The target is an N-alpha-acetyltransferase from an unclassified member of the Candidatus Methanoperedenaceae. The binder, a nanobody, sits at a site where strands lie beside helices.

Target sequence: MEIEKEAFSEHNPYLYMQFYESNADTFLVASYRGNILGFVVGLQLSDLGKIFSISVRKGYRGMGIGGMLLESLIRIFHEMGLSGVCLEVRESNYRARRFYERHGFIQIGLRQNYYNDGENALLMGRIL

Starting nanobody: QVKLQESGGGLVQPGESLTLSCAVSVRVSSFISVGWYRQAPGKQREMVASIFQPGIEIYLDSVKGRFTVSRDNTKNTVKLQMNSLKPEDTAIYYCNALHREGGKIYSYWGQGTQVTVSS

The predicted pose of the binder on its target:
Amino acid sequence: MEIEKEAFSEHNPYLYMQFYESNADTFLVASYRGNILGFVVGLQLSDLGKIFSISVRKGYRGMGIGGMLLESLIRIFHEMGLSGVCLEVRESNYRARRFYERHGFIQIGLRQNYYNDGENALLMGRIL
Amino acid sequence: QVKLQESGGGLVQPGESLTLSCAVSVRVSSFISVGWYRQAPGKQREMVASIFQPGIEIYLDSVKGRFTVSRDNTKNTVKLQMNSLKPEDTAIYYCNALHREGGKIYSYWGQGTQVTVSS
């Protein structure tokens, strides 16, 4: 799962998680036998939820953990009464795009030159 | 048909522990996930902890390390062990289960049990 490659700092995962905890409206952690395997960070933007970051530890990918985290966050947004969920993903990141498509997201727009290297962001959304 | 009944709520002091239990009327192993949500007065219901097959636990970050969700397939129960309770944990706690039926996911809820942590 492409988005999972960038998520954990192997040197100091607590500092990385503390940053997200301080800046997120919703922060979920996946665990197995006390070990942190991944997390998802959500923001509320008016009546929309935004998936800011989702990450699964290398070595545990392909086990459906990303999907579990994603659907858990979407359910929280639904229980909050939000109208939909959105996110940005690199236009070239086909693996992440397919992951979100499998979870009911569709392309809803494009932001030109969104990333520092000039790559466009694909906007994806799912109605709640 | 599917019935979820919570028990174990009560009034406790900060720092104390409490165990919530949820009796499930069908095989608990048949659900995609089982777990707990909570709702404090004037707030929206939020997920606290859920356990998915094959045993992946998902927690709200603020309870990770203090709360532990578990299931007992033999007794058809779901438990929430709550340690180091804080006044912020005061809420009605609801058992929740997700089931895939005919390609759709259905959500089942218990009636709720009150947990009050005095300030």
């Amino acid at each position: 799962m492409e988005i999972e490659k960038e998520a954990f700092s192997e040197h100091n995962p607590y500092l990385y998680m503390q940053f997200y905890e301080s800046n997120a409206d919703t922060f979920l952690v996946a665990s197995y036998r006390g070990n942190i395997l991944g997390f998802v960070v959500g923001l509320q933007l008016s009546d929309l939820g935004k998936i800011f970051s989702i990450s699964v530890r290398k070595g545990y990918r392909g086990m459906g953990i990303g999907g579990m985290l994603l659907e858990s966050l979407i359910r929280i947004f639904h229980e909050m009464g939000l109208s939909g969920v959105c996110l940005e993903v690199r236009e070239s990141n086909y693996r992440a795009r397919r992951f979100y498509e499998r979870h009911g997201f569709i392309q809803i727009g494009l932001r030109q030159n969104y990333y520092n290297d000039g790559e466009n962001a694909l906007l994806m959304g799912r109605i709640l | 048909q599917v019935k979820l009944q919570e028990s174990g709520g009560g009034l406790v002091q900060p720092g104390e522990s409490l165990t919530l239990s949820c009796a499930v009327s069908v095989r608990v192993s048949s659900f995609i996930s089982v777990g707990w949500y909570r709702q404090a007065p004037g707030k929206q219901r939020e997920m606290v902890a859920s356990i998915f097959q094959p045993g992946i636990e998902i927690y709200l970050d603020s309870v990770k390390g203090r709360f532990t969700v578990s299931r007992d397939n033999t007794k058809n129960t779901v438990k929430l062990q709550m340690n180091s309770l804080k006044p912020e944990d005061t809420a009605i706690y609801y058992c929740n289960a997700l089931h895939r039926e005919g390609g759709k996911i259905y959500s089942y809820w218990g009636q709720g049990t009150q947990v009050t942590v005095s300030s």

All structures and binding effects here are computed, not measured. Numbering is sequential along each chain rather than by an antibody scheme. Each step mutates the parent, the best nanobody so far, and its mutations carry forward only where stated.

Step 1. What do Phe52Tyr and Tyr59Leu do in the CDR2 loop? Phe52 rests on target Met68, while Tyr59 touches target Ser31 and forms a backbone hydrogen bond with Val29.

Prediction: The pair is expected to help, giving a new parent. Tyr52 stays on Met68. Leu59 keeps the backbone bond and now leans on Val29, as does binder Lys64. A better fit there may contribute, but neither mutation is isolated.

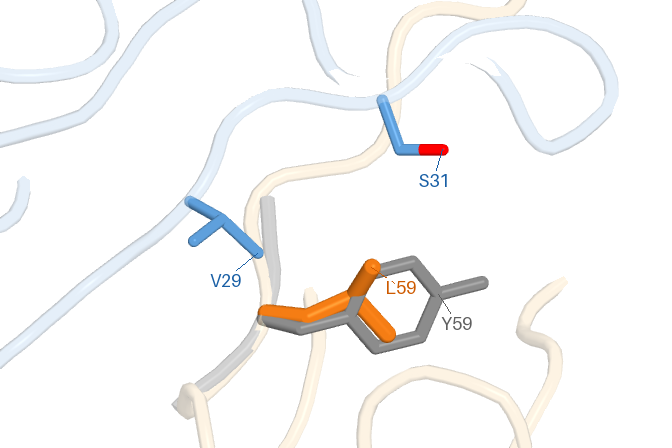
Tyr59Leu beside target Val29 and Ser31, with the old side chain gray, the new one orange and target residues blue. The close-ups each come from a single predicted structure, whose polar contacts are dashed; the text counts only contacts that most of the models share.

Step 2. What happens with Leu98Phe in CDR3, where leucine lies against target Arg75?

Prediction: This design is predicted to bind far better and becomes the parent. Phe98 reaches both Glu71 and Arg75, binder Arg100 gains a salt bridge to Glu71, and binder Trp109 meets target Glu79. The broad ring probably covers this helix surface more fully.

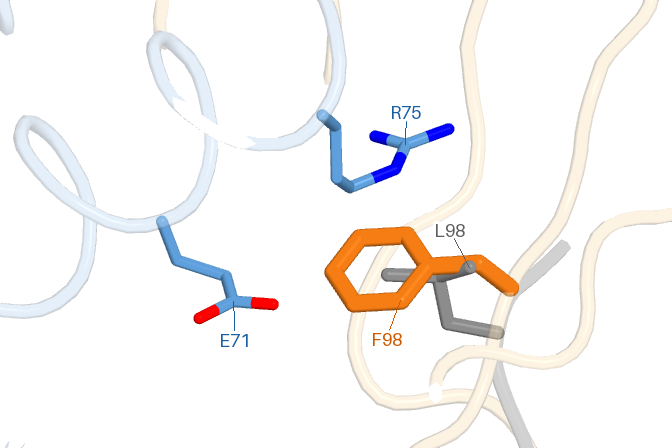
Leu98Phe with target Glu71 and Arg75.

Step 3. Does Gly102Arg matter, at a CDR3 position with no lasting target contact?

Prediction: Computed binding is about the same, so the parent stays. Arginine finds no steady partner either, which likely explains the result.

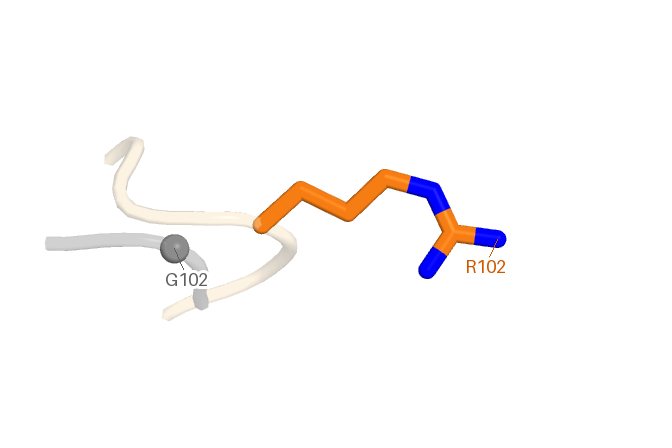
Gly102Arg, with no target residue near enough to draw.

Step 4. How do Ile58Val and Phe98Leu fare? Ile58 of CDR2 nestles among target Leu28, Ala30, Met68 and Leu69, and Phe98 spans target Glu71 and Arg75.

Prediction: They are expected to hurt greatly. Val58 retains only Leu28, Leu98 only Arg75, and binder Arg100 loses its salt bridge. Both smaller side chains seem to leave useful surface uncovered.

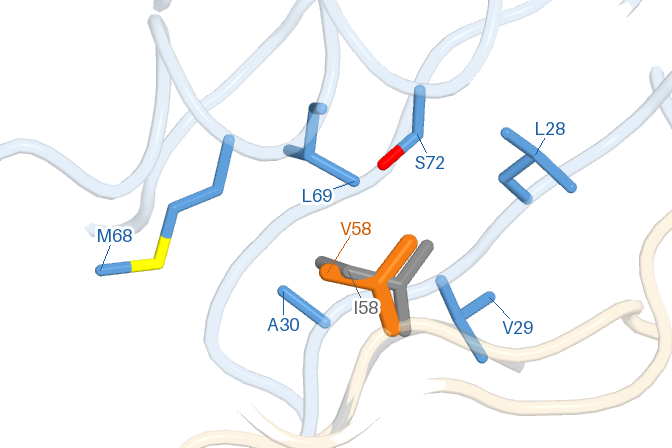
Ile58Val among target Leu28, Ala30, Met68 and Leu69.

Step 5. What comes of Ser107Asp, where the CDR3 serine only grazes target Arg75?

Prediction: Little change in binding is expected. Asp107 forms a salt bridge with Arg75 and binder Arg45 forms one with target Glu79, while binder Trp109 leaves Glu79. The cost of stripping water from charges may offset their attraction.

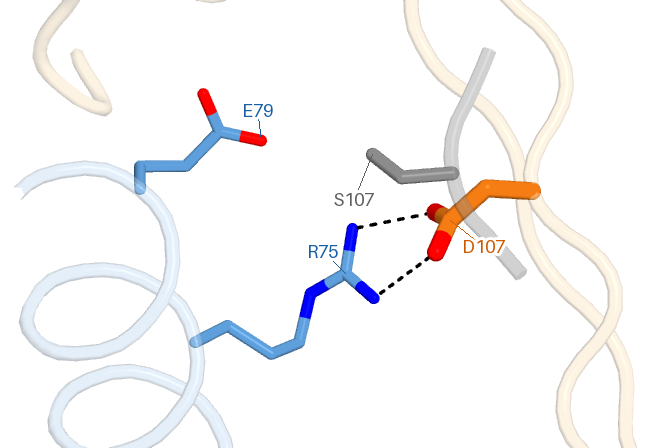
Ser107Asp near target Arg75 and Glu79.

Step 6. What about Glu57Phe with Leu59Met? These CDR2 residues pair through their backbones with target Ser31 and Val29 respectively, and Leu59 also presses against Val29.

Prediction: The variant is predicted to bind far worse. Both backbone bonds survive and Phe57 touches Ser31, but neither Met59 nor binder Lys64 packs against Val29. That loss may matter, as may the ring at 57.

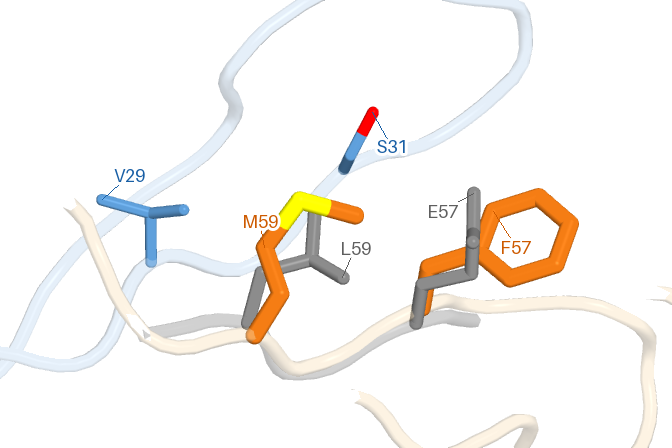
Leu59Met and Glu57Phe opposite target Val29 and Ser31.

Step 7. Where do Pro54Met and Phe98Val lead? Pro54 of CDR2 brushes target Tyr32, and Phe98 covers target Glu71 and Arg75.

Prediction: Together they are expected to hurt. Met54 only skims target Tyr32 and Met63, Val98 scarcely reaches Arg75, and the salt bridge from binder Arg100 disappears. Losing the ring is a plausible cause, though not an isolated one.

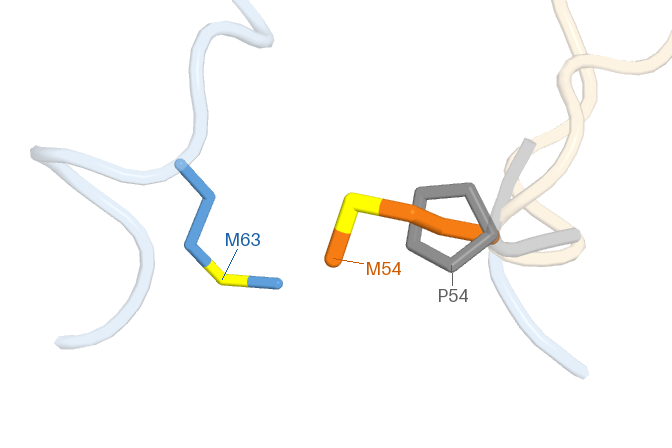
Pro54Met near target Met63.

Step 8. How does the parent respond to Pro54Glu and Ile58Leu? Pro54 lightly touches target Tyr32, while Ile58 contacts target Leu28, Ala30, Met68 and Leu69.

Prediction: Worse binding is predicted. Glu54 remains peripheral, Leu58 keeps only Ala30 and Leu69, and binder Arg100 again loses its bridge. Leucine matches isoleucine in size but branches differently, so shape may count in this hydrophobic patch.

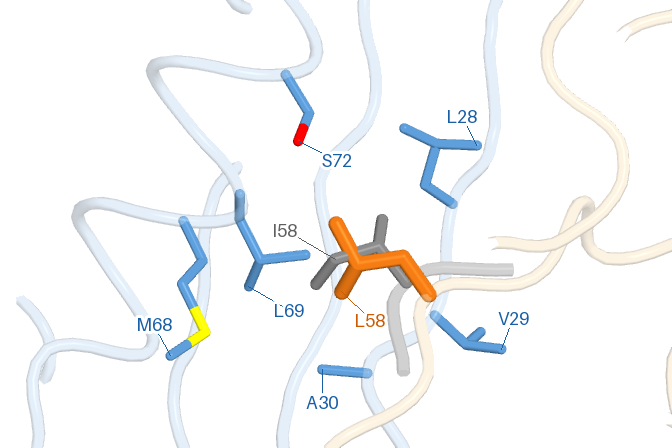
Ile58Leu among target Leu28, Ala30, Met68 and Leu69.

Step 9. What if Glu57Tyr accompanies Ser107Asp? Glu57 shares a backbone bond with target Ser31, and Ser107 hardly reaches target Arg75.

Prediction: This combination is expected to hurt badly. Tyr57 keeps the bond and lies against Ser31, and Asp107 pairs with Arg75, but the nanobody shifts on the target. Since Ser107Asp alone is about neutral, tyrosine is the likely cause, although its contacts do not show why.

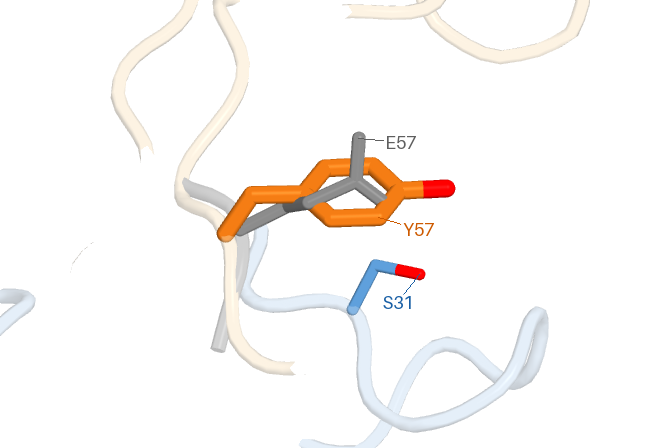
Glu57Tyr beside target Ser31.

Step 10. What follows from Val28Ile, Ile105Trp and Ser107Asp? Val28 of CDR1 has no steady target contact, while CDR3's Ile105 and Ser107 just brush target Glu71 and Arg75 respectively.

Prediction: The design is predicted to bind better, and all three mutations enter the parent. Ile28 still lacks a partner, Trp105 lies across target Ile74, Arg75 and His78, and Asp107 bridges to Arg75. Binder Arg45 and Lys64 gain salt bridges to target Glu79 and Glu21. The large indole ring plausibly contributes by covering more helix, but it is not tested alone.

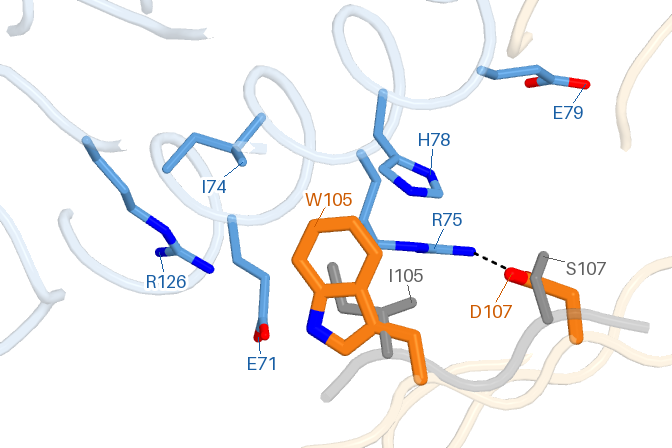
Ile105Trp and Ser107Asp with target Ile74, Arg75, His78 and Glu79.

Step 11. What do Ile56Thr and Arg100Trp bring? Ile56 of CDR2 touches target Tyr32 and Met68, and Arg100 of CDR3 pairs with target Glu71.

Prediction: Far worse binding is expected, and the nanobody cannot be placed reliably. Making a hydrophobic contact polar and removing a paired charge could each be costly.

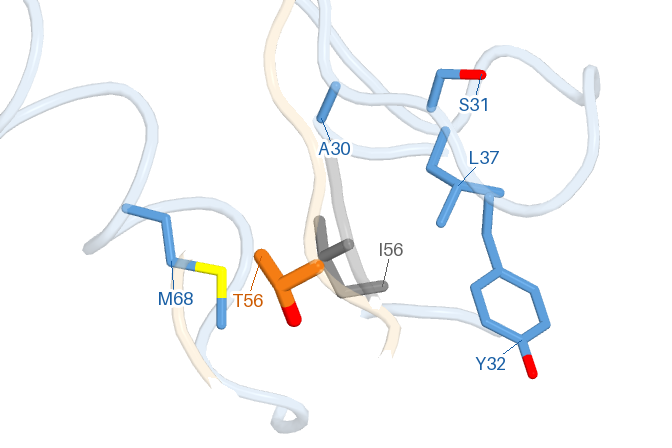
Ile56Thr, overlaid on the parent's pose, near target Tyr32 and Met68.

Step 12. How do Tyr52Leu, Gly55Phe and Phe98Trp play out? In this parent, Tyr52 touches target Met68 and hydrogen-bonds to Ser72. Gly55, also in CDR2, grazes target Ser31 and Tyr32, and Phe98 covers target Glu71 and Arg75.

Prediction: The trio is expected to hurt severely. Phe55 settles against Tyr32, but Leu52 lacks the hydrogen bond, Trp98 keeps only Arg75, and binder Ile58 loses target Met68 and Leu69. Added bulk may disturb the seating of CDR2.

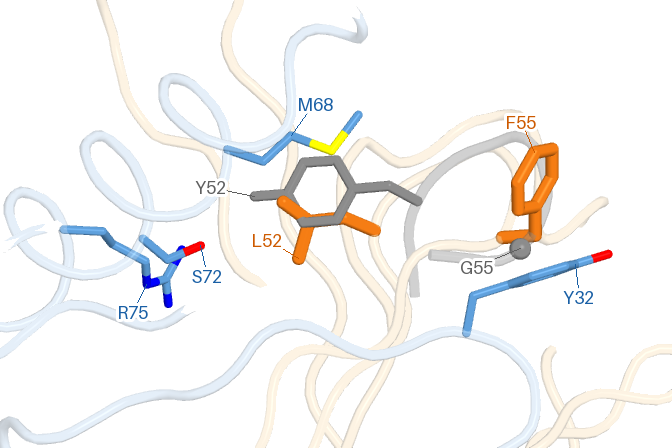
Tyr52Leu and Gly55Phe with target Tyr32, Met68, Ser72 and Arg75.

Step 13. What is the effect of Ile58Trp alone, where isoleucine sits amid target Leu28, Ala30, Met68 and Leu69?

Prediction: The nanobody is predicted to bind far worse, with no dependable bound arrangement. Tryptophan is probably too large for this space between strand and helix.

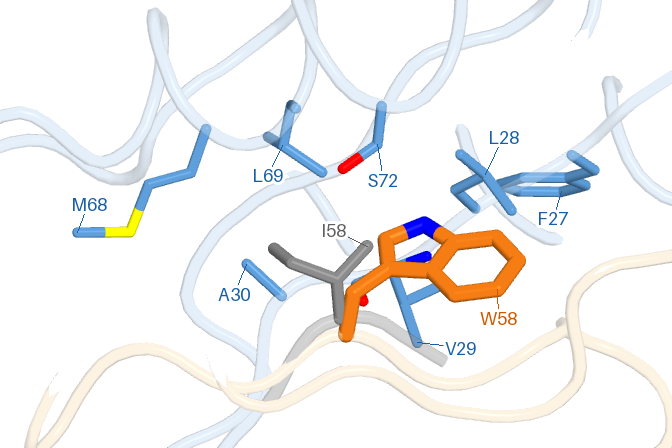
Ile58Trp, overlaid on the parent's pose, among target Leu28, Ala30, Met68 and Leu69.

Step 14. And Leu59Met by itself, given that leucine both packs against target Val29 and bonds to its backbone?

Prediction: The mutation is expected to hurt. Met59 keeps the bond but loses the packing, and binder Lys64 parts from target Met17 and Glu21. Despite new contacts elsewhere, flexible methionine appears to fit less well than leucine.

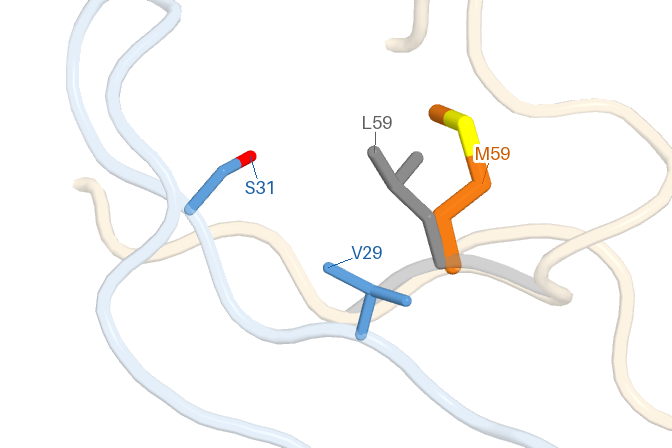
Leu59Met beside target Val29 and Ser31.

Step 15. What results from Glu57Pro, Leu59Tyr and Phe98Leu? Glu57 and Leu59 pair with the target backbone at Ser31 and Val29, while Phe98 rests on target Glu71 and Arg75.

Prediction: Modelled binding is far worse, and no trustworthy complex emerges. Proline lacks a backbone amide hydrogen and may disrupt strand pairing, while the other two mutations reverse changes adopted earlier.

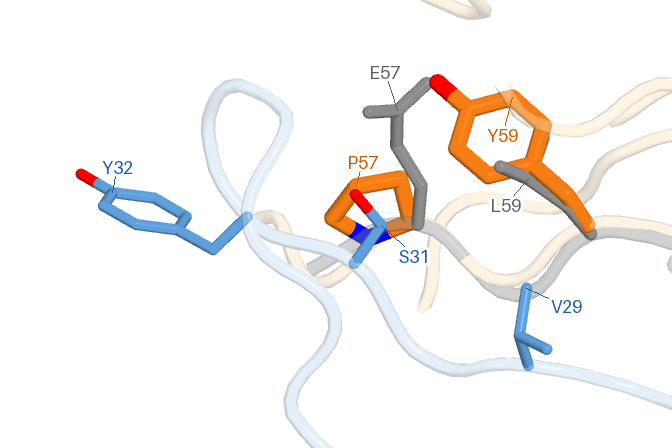
Leu59Tyr and Glu57Pro, overlaid on the parent's pose, near target Val29, Ser31 and Tyr32.

Step 16. What if Leu59Tyr and Trp105Ile restore two starting residues? Leu59 leans on target Val29, and Trp105 on target Ile74, Arg75 and His78.

Prediction: This variant is predicted to bind worse. Tyr59 packs against target Ser31 instead, Ile105 only skims the helix, and binder Lys64 loses target Met17 and Glu21. Poorer packing at either position could be responsible.

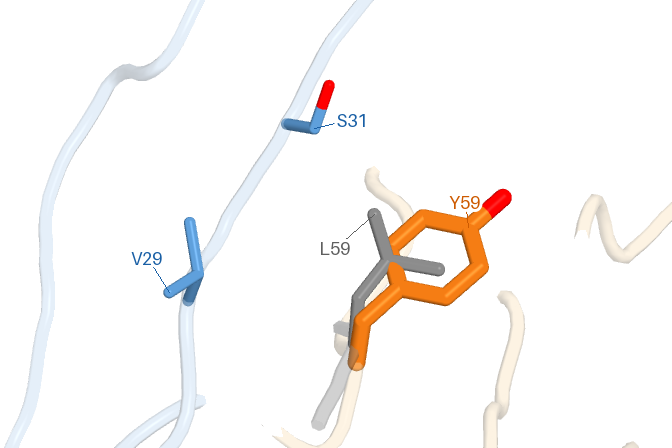
Leu59Tyr beside target Val29 and Ser31.

Step 17. How do Ser33Leu, Ile58Thr and Asp107His behave together? Ser33 of CDR1 brushes target Arg75, Ile58 occupies the hydrophobic patch, and Asp107 forms a salt bridge with Arg75.

Prediction: They are expected to hurt greatly, leaving the bound position uncertain. A polar threonine in the patch and the lost negative charge are plausible reasons, but the three effects cannot be separated.

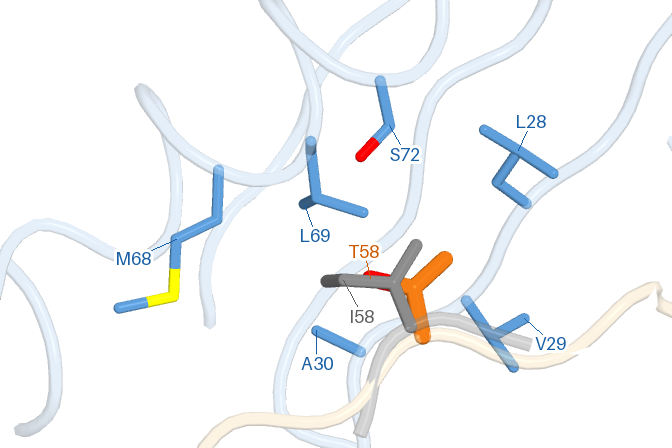
Ile58Thr, overlaid on the parent's pose, among target Leu28, Ala30, Met68 and Leu69.

Step 18. What about Leu59Ile with Asp107Glu? Leu59 rests against target Val29, and Asp107 pairs with target Arg75.

Prediction: Binding is predicted to be worse. Ile59 retains only its backbone bond. Glu107 keeps the salt bridge but comes close to target Glu79, so repulsion may add to the lost packing.

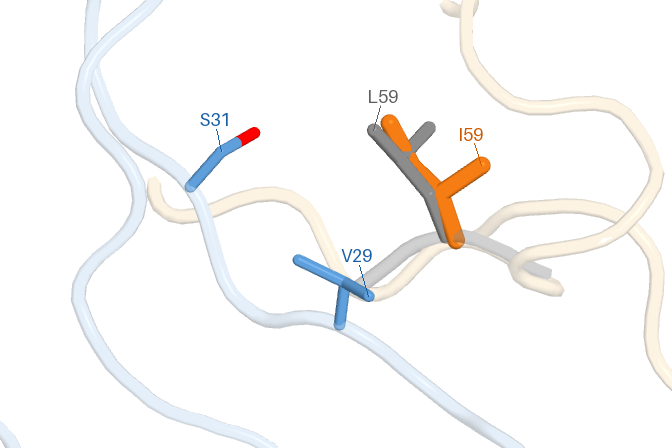
Leu59Ile beside target Val29 and Ser31.

The best design overall comes from step 10. It carries Val28Ile, Phe52Tyr, Tyr59Leu, Leu98Phe, Ile105Trp and Ser107Asp, and is predicted to bind far better than the start, with a confidently modelled interface.

Final nanobody: QVKLQESGGGLVQPGESLTLSCAVSVRISSFISVGWYRQAPGKQREMVASIYQPGIEILLDSVKGRFTVSRDNTKNTVKLQMNSLKPEDTAIYYCNAFHREGGKWYDYWGQGTQVTVSS

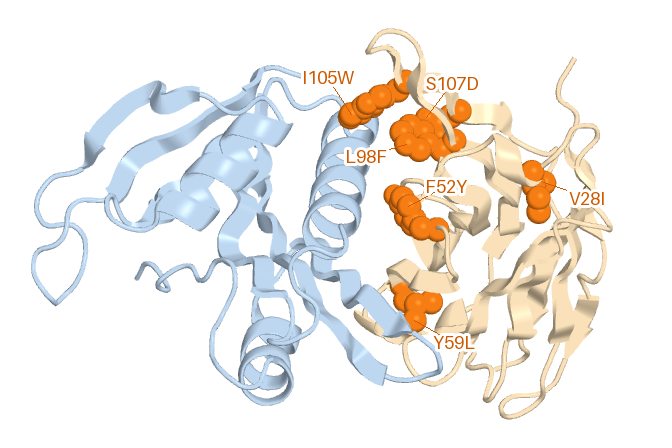
The final complex, with the target pale blue, the binder pale orange and side chains that differ from the start as orange spheres.

Along the target's strand, the predictions favor backbone pairing of binder Glu57, Leu59 and Asp61 with target Ser31, Val29 and Phe27. They prefer leucine at 59 against Val29, and isoleucine at 58 in the neighboring hydrophobic patch, with binder Tyr52 and Ile56 covering target Met68.

Along the helix, the clearest preference is phenylalanine at binder position 98, accompanied by Arg100 pairing with target Glu71. Tryptophan at 105 probably adds useful surface, whereas aspartate at 107 complements target Arg75 without a clear gain on its own.

The predictions disfavor tryptophan at binder position 58 and methionine at 59. On the weaker evidence of combined mutations, they also argue against smaller, polar or differently branched residues at 58, aromatics or proline at 57, and replacing Phe98.